The starting design was a 124-residue nanobody against a bacterial SMI1/KNR4 family protein. All structures and effects on binding described here came from computation rather than experiment.

Target sequence: MAFDLNTVNPRLIEVWEQTRTRWPDKMQPDTRPLEEVEEDCEAQFPSDYWDFMKTYGSVSLSLGEIKACIIQYSIAGSIRKDWHWTLSISPSRSVRENYMTLSRPHMHYADLGPRIPPKTVPIGVSYSGDEAYLLDLSEEKYGRIWYKGEGTRATWGTEGNMILGFVAPSFTAFLAGLMTKDEAERKLAEEGR

Starting nanobody: QVKLEESGGGLVQAGGSLRLSCAASERTLDNFAIAWFRQAPGAEREFVAVIRGSDGSTYYADSVKGRFTISRDNAKVTVYLQMNNLKREDTAVYFCAVIIDDFGVDDADSANYWGQGTQVTVSS

Computed backbone of the complex, before any changes:
Amino acid sequence: MAFDLNTVNPRLIEVWEQTRTRWPDKMQPDTRPLEEVEEDCEAQFPSDYWDFMKTYGSVSLSLGEIKACIIQYSIAGSIRKDWHWTLSISPSRSVRENYMTLSRPHMHYADLGPRIPPKTVPIGVSYSGDEAYLLDLSEEKYGRIWYKGEGTRATWGTEGNMILGFVAPSFTAFLAGLMTKDEAERKLAEEGR
Amino acid sequence: QVKLEESGGGLVQAGGSLRLSCAASERTLDNFAIAWFRQAPGAEREFVAVIRGSDGSTYYADSVKGRFTISRDNAKVTVYLQMNNLKREDTAVYFCAVIIDDFGVDDADSANYWGQGTQVTVSS
């Protein structure tokens, strides 16, 4: 059951090849950091994400144009949609590092607890670097991709860090939904009519 | 918006020392890697040094190893580059950058944010 990026979103193949050419040593697939995340989180990654990481390793989407995705929020009973950049599907070492950092209380600020929800893992980076795409490993929401657009200045669940945008029901759907900025803007304009 | 501000540049004689500072506007950026790059006139930006937020590990370009030291003041979200035994070839604009995903520590295209730069000029 291998992940096939060409079937899921063929426009991502060139940018993956560019990533691999630019950083050949960093693109060697290595799932050992992901095993450490699974152990700490006491949950397993969905097979589509695991197979992608095993086969492709990562992709720096900033090298190409197919990096926008639609985000859906439910705010005060209303549905609102925006689009945001996806700059990378992070290499496994960064996934582990970002998870271990953000899922724990801050080392130096005693009033700053975990910055991400329990059983979520930051697997991709948005425009500002303070925002991330989270893969949900909880039983209730397993496999969903969230966008956390609020900064990491506050403990998750407190003012300024309590809102998630819905991106996709699975990692496969997340990648399939990546598009150009123009396509994202056009799609949002059509829906606003 | 995250802002990075470099300071501490200036004119110094060969063999001398300078200490550059990089201050971030966000305390949570001290959890991520902070790197220094430099750009001489007519050249591309070149990697100098990086310090990682989680364990404080450091890595240096060969051209500066043993002369430059990167460090972080975790209480103030400030990263320092101590530059000793400066040489004419160290003359450049020095930039600090945030690296969130380590596709390549020595590649400017891995950086997510940049400061405005601070000039270092080494005279004989």
């Amino acid at each position: 059951m291998a992940f096939d990026l060409n079937t899921v979103n063929p426009r991502l193949i060139e940018v993956w090849e560019q990533t691999r050419t630019r950083w050949p040593d960093k693109m060697q697939p290595d799932t050992r950091p992901l095993e450490e995340v699974e152990e700490d989180c006491e949950a397993q990654f969905p097979s589509d994400y695991w197979d992608f990481m095993k086969t492709y390793g990562s992709v720096s989407l900033s090298l190409g144009e197919i990096k926008a995705c639609i985000i859906q929020y439910s705010i005060a009973g209303s549905i609102r949609k925006d689009w945001h950049w996806t700059l990378s599907i992070s290499p496994s070492r960064s996934v582990r590092e970002n998870y271990m950092t953000l899922s724990r209380p801050h080392m130096h600020y005693a009033d700053l607890g975990p910055r991400i929800p329990p059983k979520t893992v930051p697997i991709g980076v948005s425009y500002s670097g303070d925002e991330a795409y989270l893969l949900d490993l909880s039983e209730e929401k397993y496999g969903r991709i969230w966008y956390k657009g609020e900064g990491t200045r506050a403990t998750w669940g407190t003012e300024g860090n309590m809102i998630l945008g819905f991106v996709a029901p699975s990692f496969t759907a997340f990648l399939a939904g990546l598009m150009t900025k123009d396509e994202a803007e056009r799609k949002l304009a059509e829906e606003g009519r | 918006q995250v802002k990075l501000e470099e300071s501490g540049g200036g004119l110094v004689q060969a063999g001398g020392s300078l200490r550059l500072s990089c201050a971030a506007s966000e305390r949570t950026l001290d959890n991520f890697a902070i790197a220094w790059f430099r750009q001489a006139p007519g050249a591309e930006r070149e990697f100098v040094a990086v310090i990682r937020g989680s364990d404080g590990s450091t890595y240096y370009a060969d051209s500066v190893k043993g002369r430059f030291t990167i460090s972080r003041d975790n209480a103030k979200v400030t990263v320092y580059l101590q530059m000793n035994n400066l040489k004419r070839e160290d003359t450049a604009v020095y930039f600090c950058a945030v690296i969130i995903d380590d596709f390549g520590v020595d590649d400017a295209d891995s950086a997510n944010y940049w400061g405005q730069g601070t000039q270092v000029t080494v005279s004989s």

Residues are numbered sequentially along each chain, not by an antibody scheme. In the binder's CDR3, F103 nestled among target T19, W23, S58, V59, S60, S88 and P91, while D107 and D109 formed salt bridges with target R22. CDR1 lay along target H106, Y109, D111 and R153, and CDR2 met target E97.

## T28L and G104W

Binder T28 in CDR1 hydrogen-bonded to target T152, and G104 in CDR3 grazed target W23 and K26. The double mutation was predicted to leave the binder less able to bind. No reliable pose emerged, though a lost hydroxyl or a bulky ring replacing a flexible glycine could have been responsible.

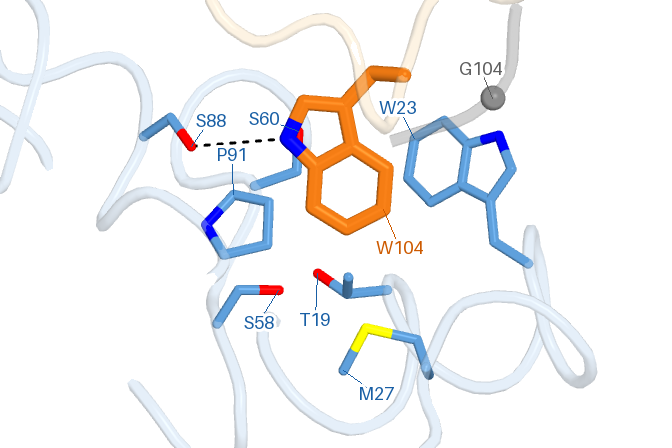
G104W near target W23, M27 and S60, with the old side chain gray, the new one orange and target residues blue. In every panel, a dashed line is a polar contact in that particular model; the description keeps to bonds found in a majority of the models.

## F103L and G104S

Binder F103 filled the pocket around target W23, with G104 at its edge. In this candidate, the modelled interaction was weakened. Its placement was uncertain; leucine may have fitted less well than a flat ring, but the serine could also have contributed.

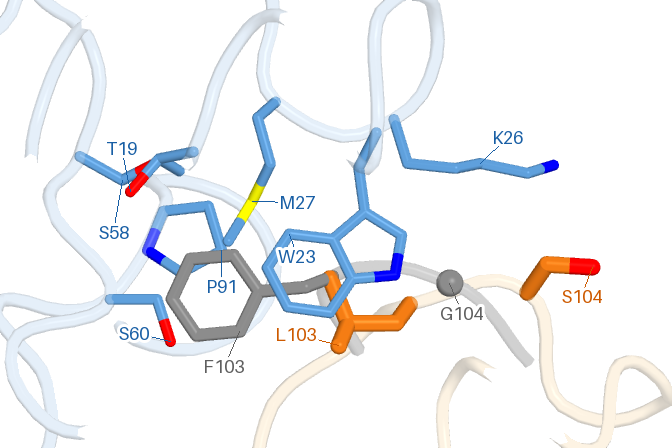
F103L and G104S beside target T19, W23, K26 and P91.

## F32I

Binder F32 in CDR1 only brushed target N98 and G129. The computed verdict on isoleucine was detrimental. There was no dependable pose, and such light contacts did not explain the loss; the ring may have supported the binder's own loops.

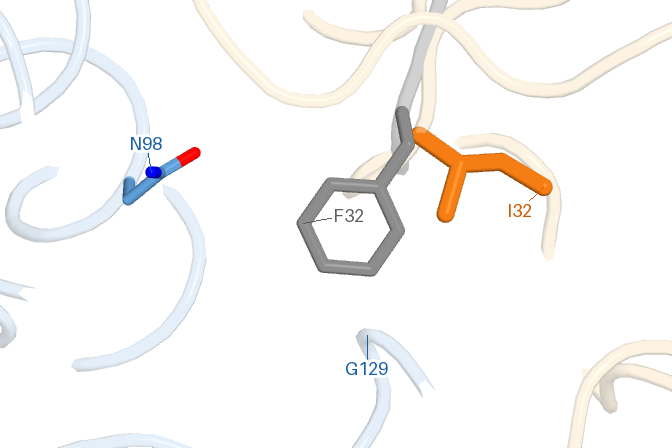
F32I, laid onto the earlier pose, near target N98 and G129.

## F103I and D109E

Binder F103 sat against target W23 and its neighbours, and D109 paired with target R22. Together, the mutations seemed to hurt predicted binding. Without a trustworthy pose, a poorly fitting branched side chain and an overlong acid both remained possible causes.

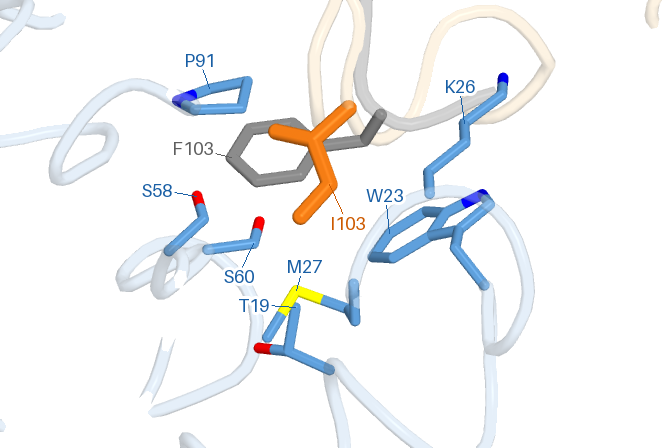
F103I among target T19, W23, S58 and P91.

## S54F and Y113R

Binder S54 in CDR2 hydrogen-bonded to target E97, and Y113 in CDR3 to the backbone of target S128. This candidate was expected to bind better, and it became the baseline.

F54 rested on target E97, while R113 lay against target Y127 and formed a salt bridge with target E131. The pose shifted, bringing binder I100 onto target L87 and breaking the bond from binder T28 to target T152. The new charge pair plausibly helped, but neither mutation was tested alone.

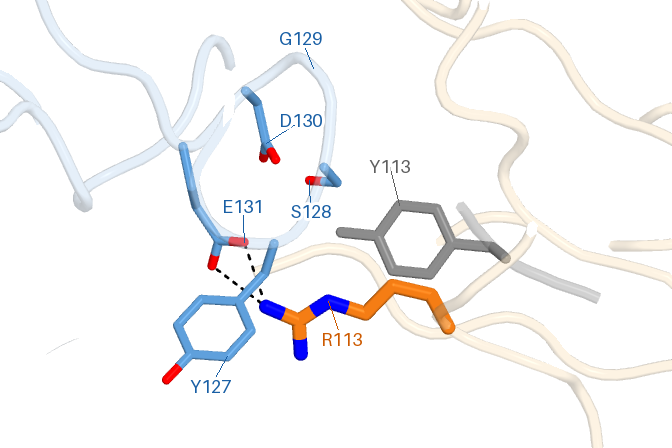
Y113R beside target Y127, S128 and E131.

## D30Y and N31T

In CDR1, binder D30 hydrogen-bonded to target H106, and N31 lightly touched a patch including target T101, L102 and G129. The predicted interaction was weakened. Y30 merely grazed target Y109 and T31 made only faint contacts, so losing the histidine bond was a likely cost.

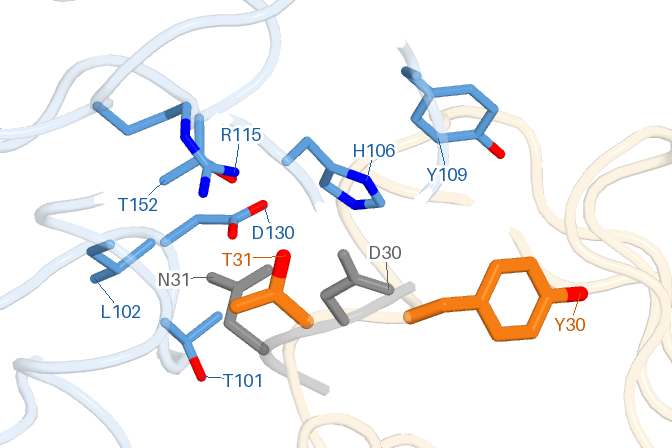
D30Y and N31T near target T101, L102, H106 and Y109.

## I100V and R113P

Binder I100 leaned on target L87 and V125, while R113 engaged target Y127 and E131. The pair was computed to be strongly detrimental. No clear pose was found. Valine shortened a hydrophobic contact residue, and proline removed a charge and restricted the backbone; either could have mattered.

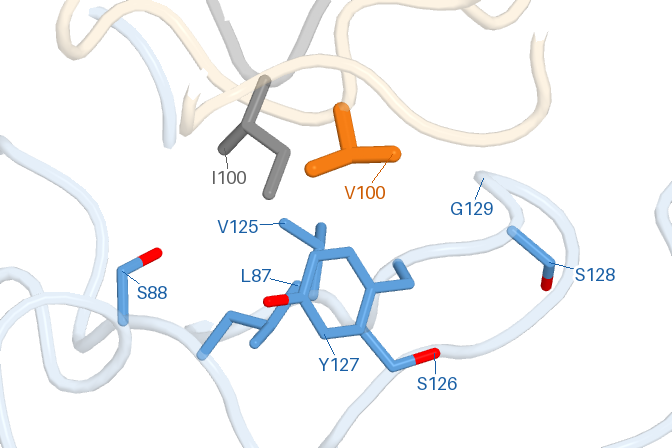
I100V near target L87, V125 and Y127.

## V98I and D102S

In the baseline's CDR3, V98 skimmed target S128, and D102 hydrogen-bonded to target S88, S90 and S94. These mutations seemed to hurt predicted binding badly. The pose was unresolved, but a short serine probably could not reach all the hydroxyls that the carboxylate had held. V98I's share was unknown.

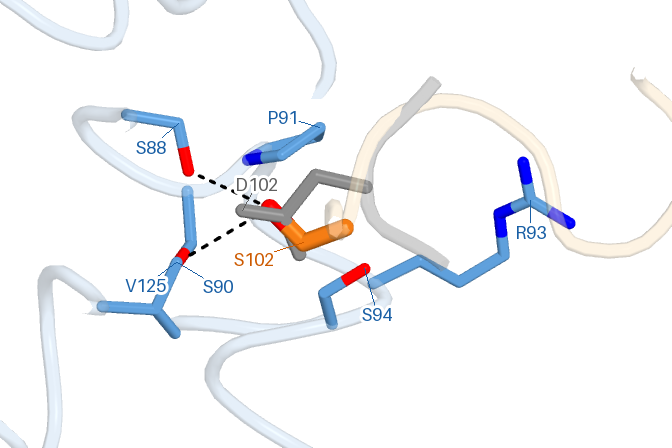
D102S beside target S88, S90 and S94.

## D30V

Binder D30, the hydrogen-bond partner of target H106, was now changed alone. The candidate was predicted to be less able to bind. V30 found no lasting contact, and binder R113 lost its salt bridge to target E131. As with tyrosine, the result suggested that the target histidine favoured a short, acidic partner.

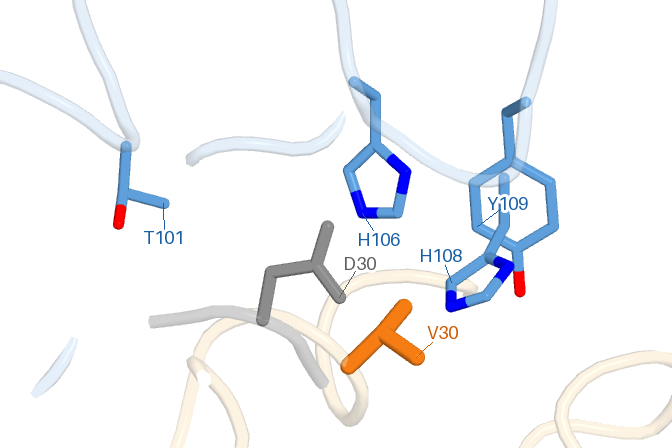
D30V near target H106, H108 and Y109.

## R27S and D102Y

Binder R27 in CDR1 formed a salt bridge with target D111 and contacted target Y109 and R153; D102 held the target's serine cluster. The modelled interaction was greatly weakened. No credible pose remained, possibly because polar anchors in both loops were removed together.

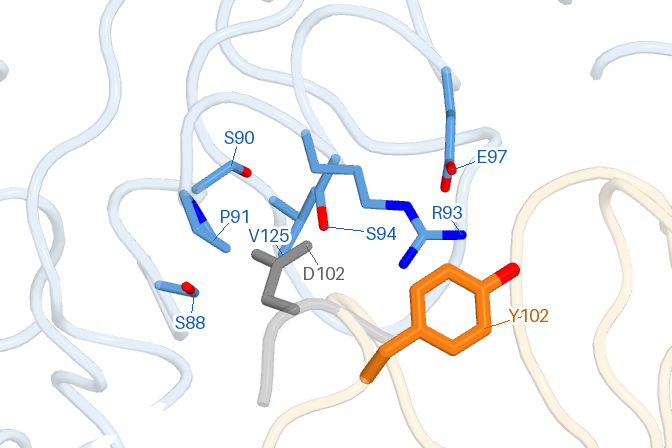
D102Y beside target S88, S90, P91 and S94.

## N31R and D55G

Binder N31 sat loosely near target L102 and G129, and D55 in CDR2 had no consistent target contact. The computed verdict was strongly detrimental. R31 reached target L102, but the salt bridge from binder R113 to target E131 disappeared. The long arginine may have nudged the binder aside, or the glycine may have loosened CDR2.

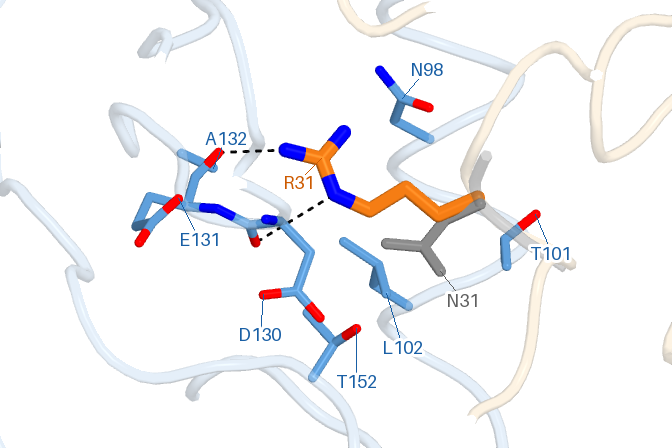
N31R near target T101, L102, D130 and E131.

## E26Q and F103N

Binder E26 lay against target R153, close to the like charge of target D130, and F103 occupied the target's W23 pocket. In the prediction, this pair seemed to hurt binding.

Q26 only grazed target D130. N103 hydrogen-bonded to target S58 and S60 and touched target W23 and M27, but gave up target T19 and V59. Lost packing at either position may have outweighed the new bonds and the relief of repulsion.

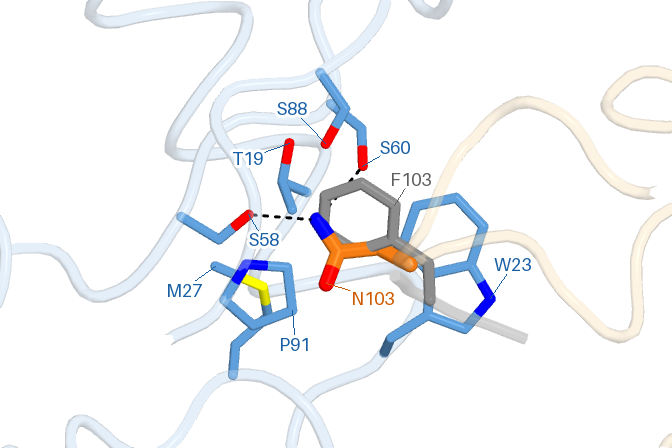
F103N among target W23, M27, S58 and S60.

## R27Y and D107E

Binder R27 paired with target D111, while D107 paired with target R22 and touched target W23. This candidate was expected to be far less able to bind. It could not be placed reliably. Removing one charge and moving another outward may have disturbed both salt bridges.

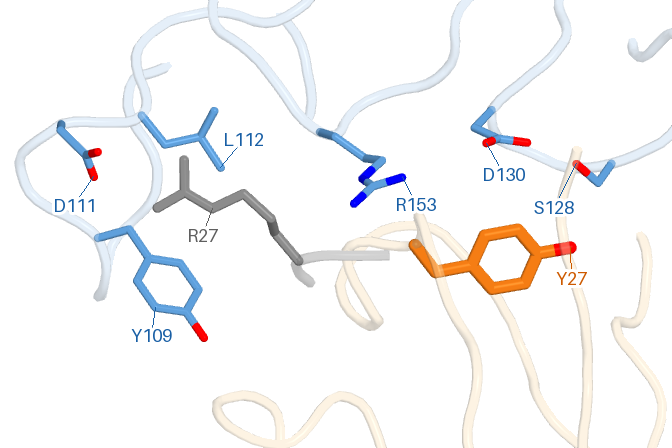
R27Y, laid onto the earlier pose, near target Y109, D111 and R153.

## F54H and D101E

Binder F54 rested on target E97, and D101 made a backbone hydrogen bond to target R93. The predicted interaction was strengthened, and both mutations joined the baseline.

H54 stayed on target E97, whereas E101 had no stable contact. Elsewhere, binder N31 gained a backbone-to-backbone bond with target G129, and binder T28 met target Y109. Histidine may have suited an acidic neighbour better than phenylalanine, but the gain could not be assigned to either mutation.

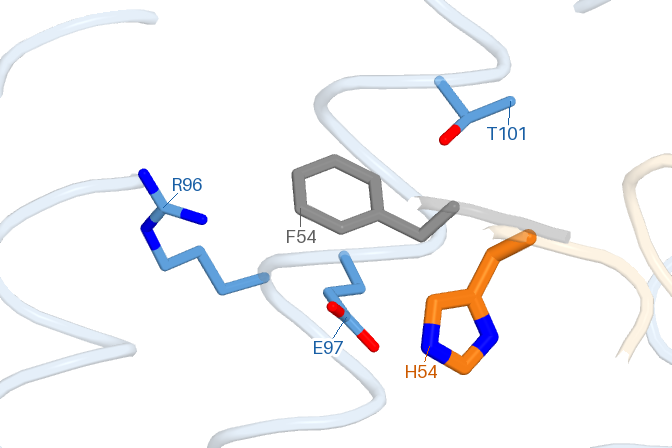
F54H beside target R96, E97 and T101.

## D102F and R113Y

Binder D102 still bonded to target S88, S90 and S94, and R113 paired with target E131. The candidate was computed to be highly detrimental and gave no convincing pose. Phenylalanine's side chain could not replace those hydrogen bonds, nor the restored tyrosine the salt bridge, so both losses may have contributed.

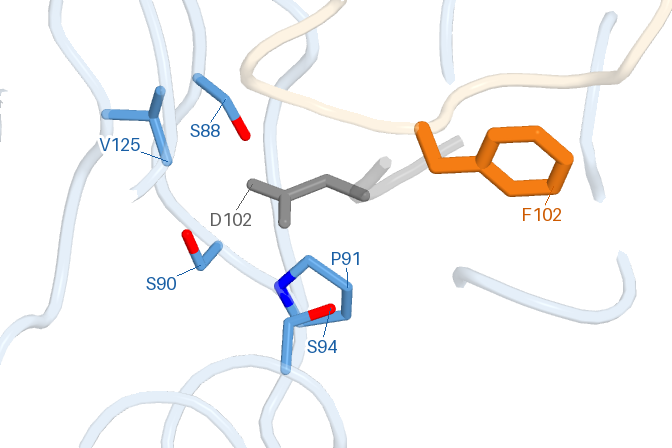
D102F, laid onto the earlier pose, beside target S88, S90 and S94.

## F103H

Binder F103 contacted target T19, W23, S58, V59 and S60. Histidine seemed to help predicted binding and was carried forward. H103 stayed against target T19, W23 and S60 and added a hydrogen bond to target S58. A flat but polar ring apparently suited a pocket lined with both tryptophan and hydroxyl groups.

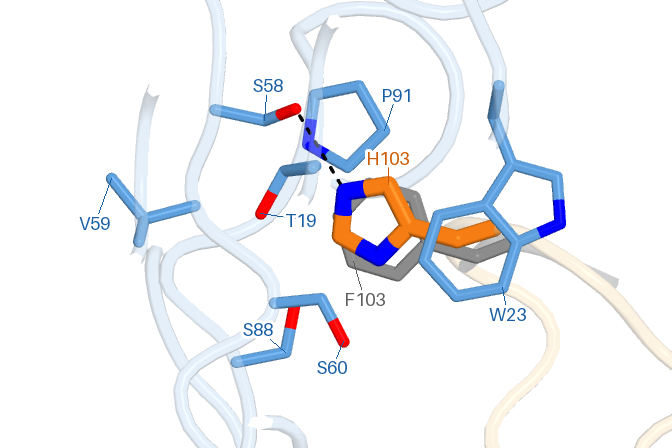
F103H among target T19, W23, S58 and S60.

## N31L and N112D

Binder N31 touched target L102 and shared a backbone bond with target G129, while N112 in CDR3 hydrogen-bonded to the backbone of target Y127. The modelled interaction was sharply weakened.

L31 lay on target T101 and L102, D112 only brushed target L87, and binder R27 lost its salt bridge to target D111. Aspartate lacks asparagine's hydrogen-bond donor, which may have cost the Y127 bond; leucine may also have displaced CDR1.

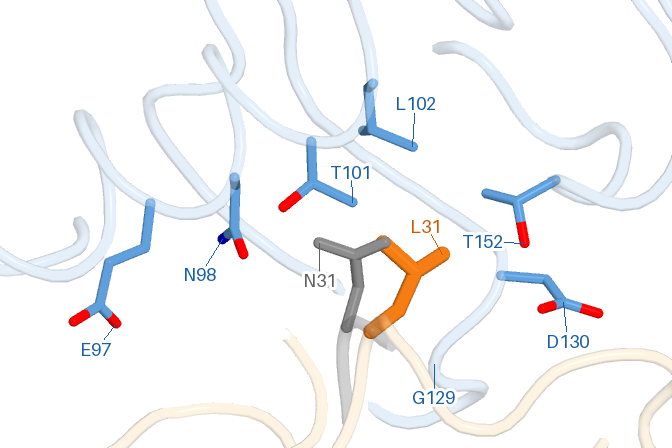
N31L near target T101, L102 and G129.

## H103W

Binder H103 sat against target T19, W23 and S60 and bonded to target S58. Tryptophan was predicted to leave the binder much less able to bind.

W103 touched more of the pocket and hydrogen-bonded to target S88 instead. However, backbone bonds from binder S25 to target R153 and from binder N31 to target G129 were lost. The larger ring probably gained local contact at the expense of the overall fit.

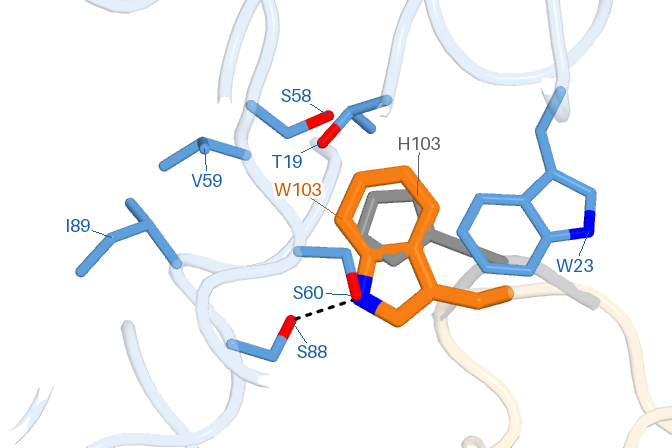
H103W among target T19, W23, S58 and S88.

## The resulting design

The best design carried S54H, D101E, F103H and Y113R. It was predicted to bind far better than the start, with moderate confidence in its modelled interface.

Final sequence: QVKLEESGGGLVQAGGSLRLSCAASERTLDNFAIAWFRQAPGAEREFVAVIRGHDGSTYYADSVKGRFTISRDNAKVTVYLQMNNLKREDTAVYFCAVIIEDHGVDDADSANRWGQGTQVTVSS

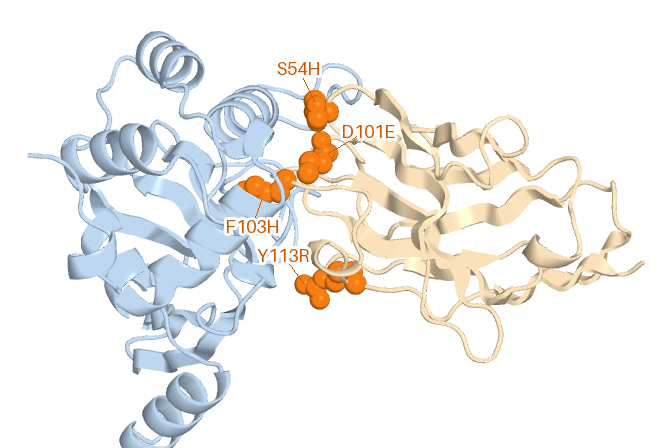
The whole final complex, with the target pale blue, the binder pale orange and side chains that differ from the start as orange spheres.

The predictions favoured a compact, polar ring at binder position 103, able to lie against target W23 and bond to target S58. Single mutations also supported keeping binder D30, opposite target H106, and the aromatic binder F32.

Paired mutations gave less direct support for an aspartate at binder 102 among target S88, S90 and S94, and for arginines at binder 27 and 113 facing target D111 and E131. The favoured interface also placed binder H54 on target E97, hydrophobic I100 on target L87 and V125, and acidic D107 and D109 at target R22. Small, neutral asparagines at binder 31 and 112 lay by target G129 and Y127.

The predictions argued against aliphatic or oversized side chains at binder 103, against removing the charged anchors, and against adding local bulk at the cost of hydrogen bonds elsewhere.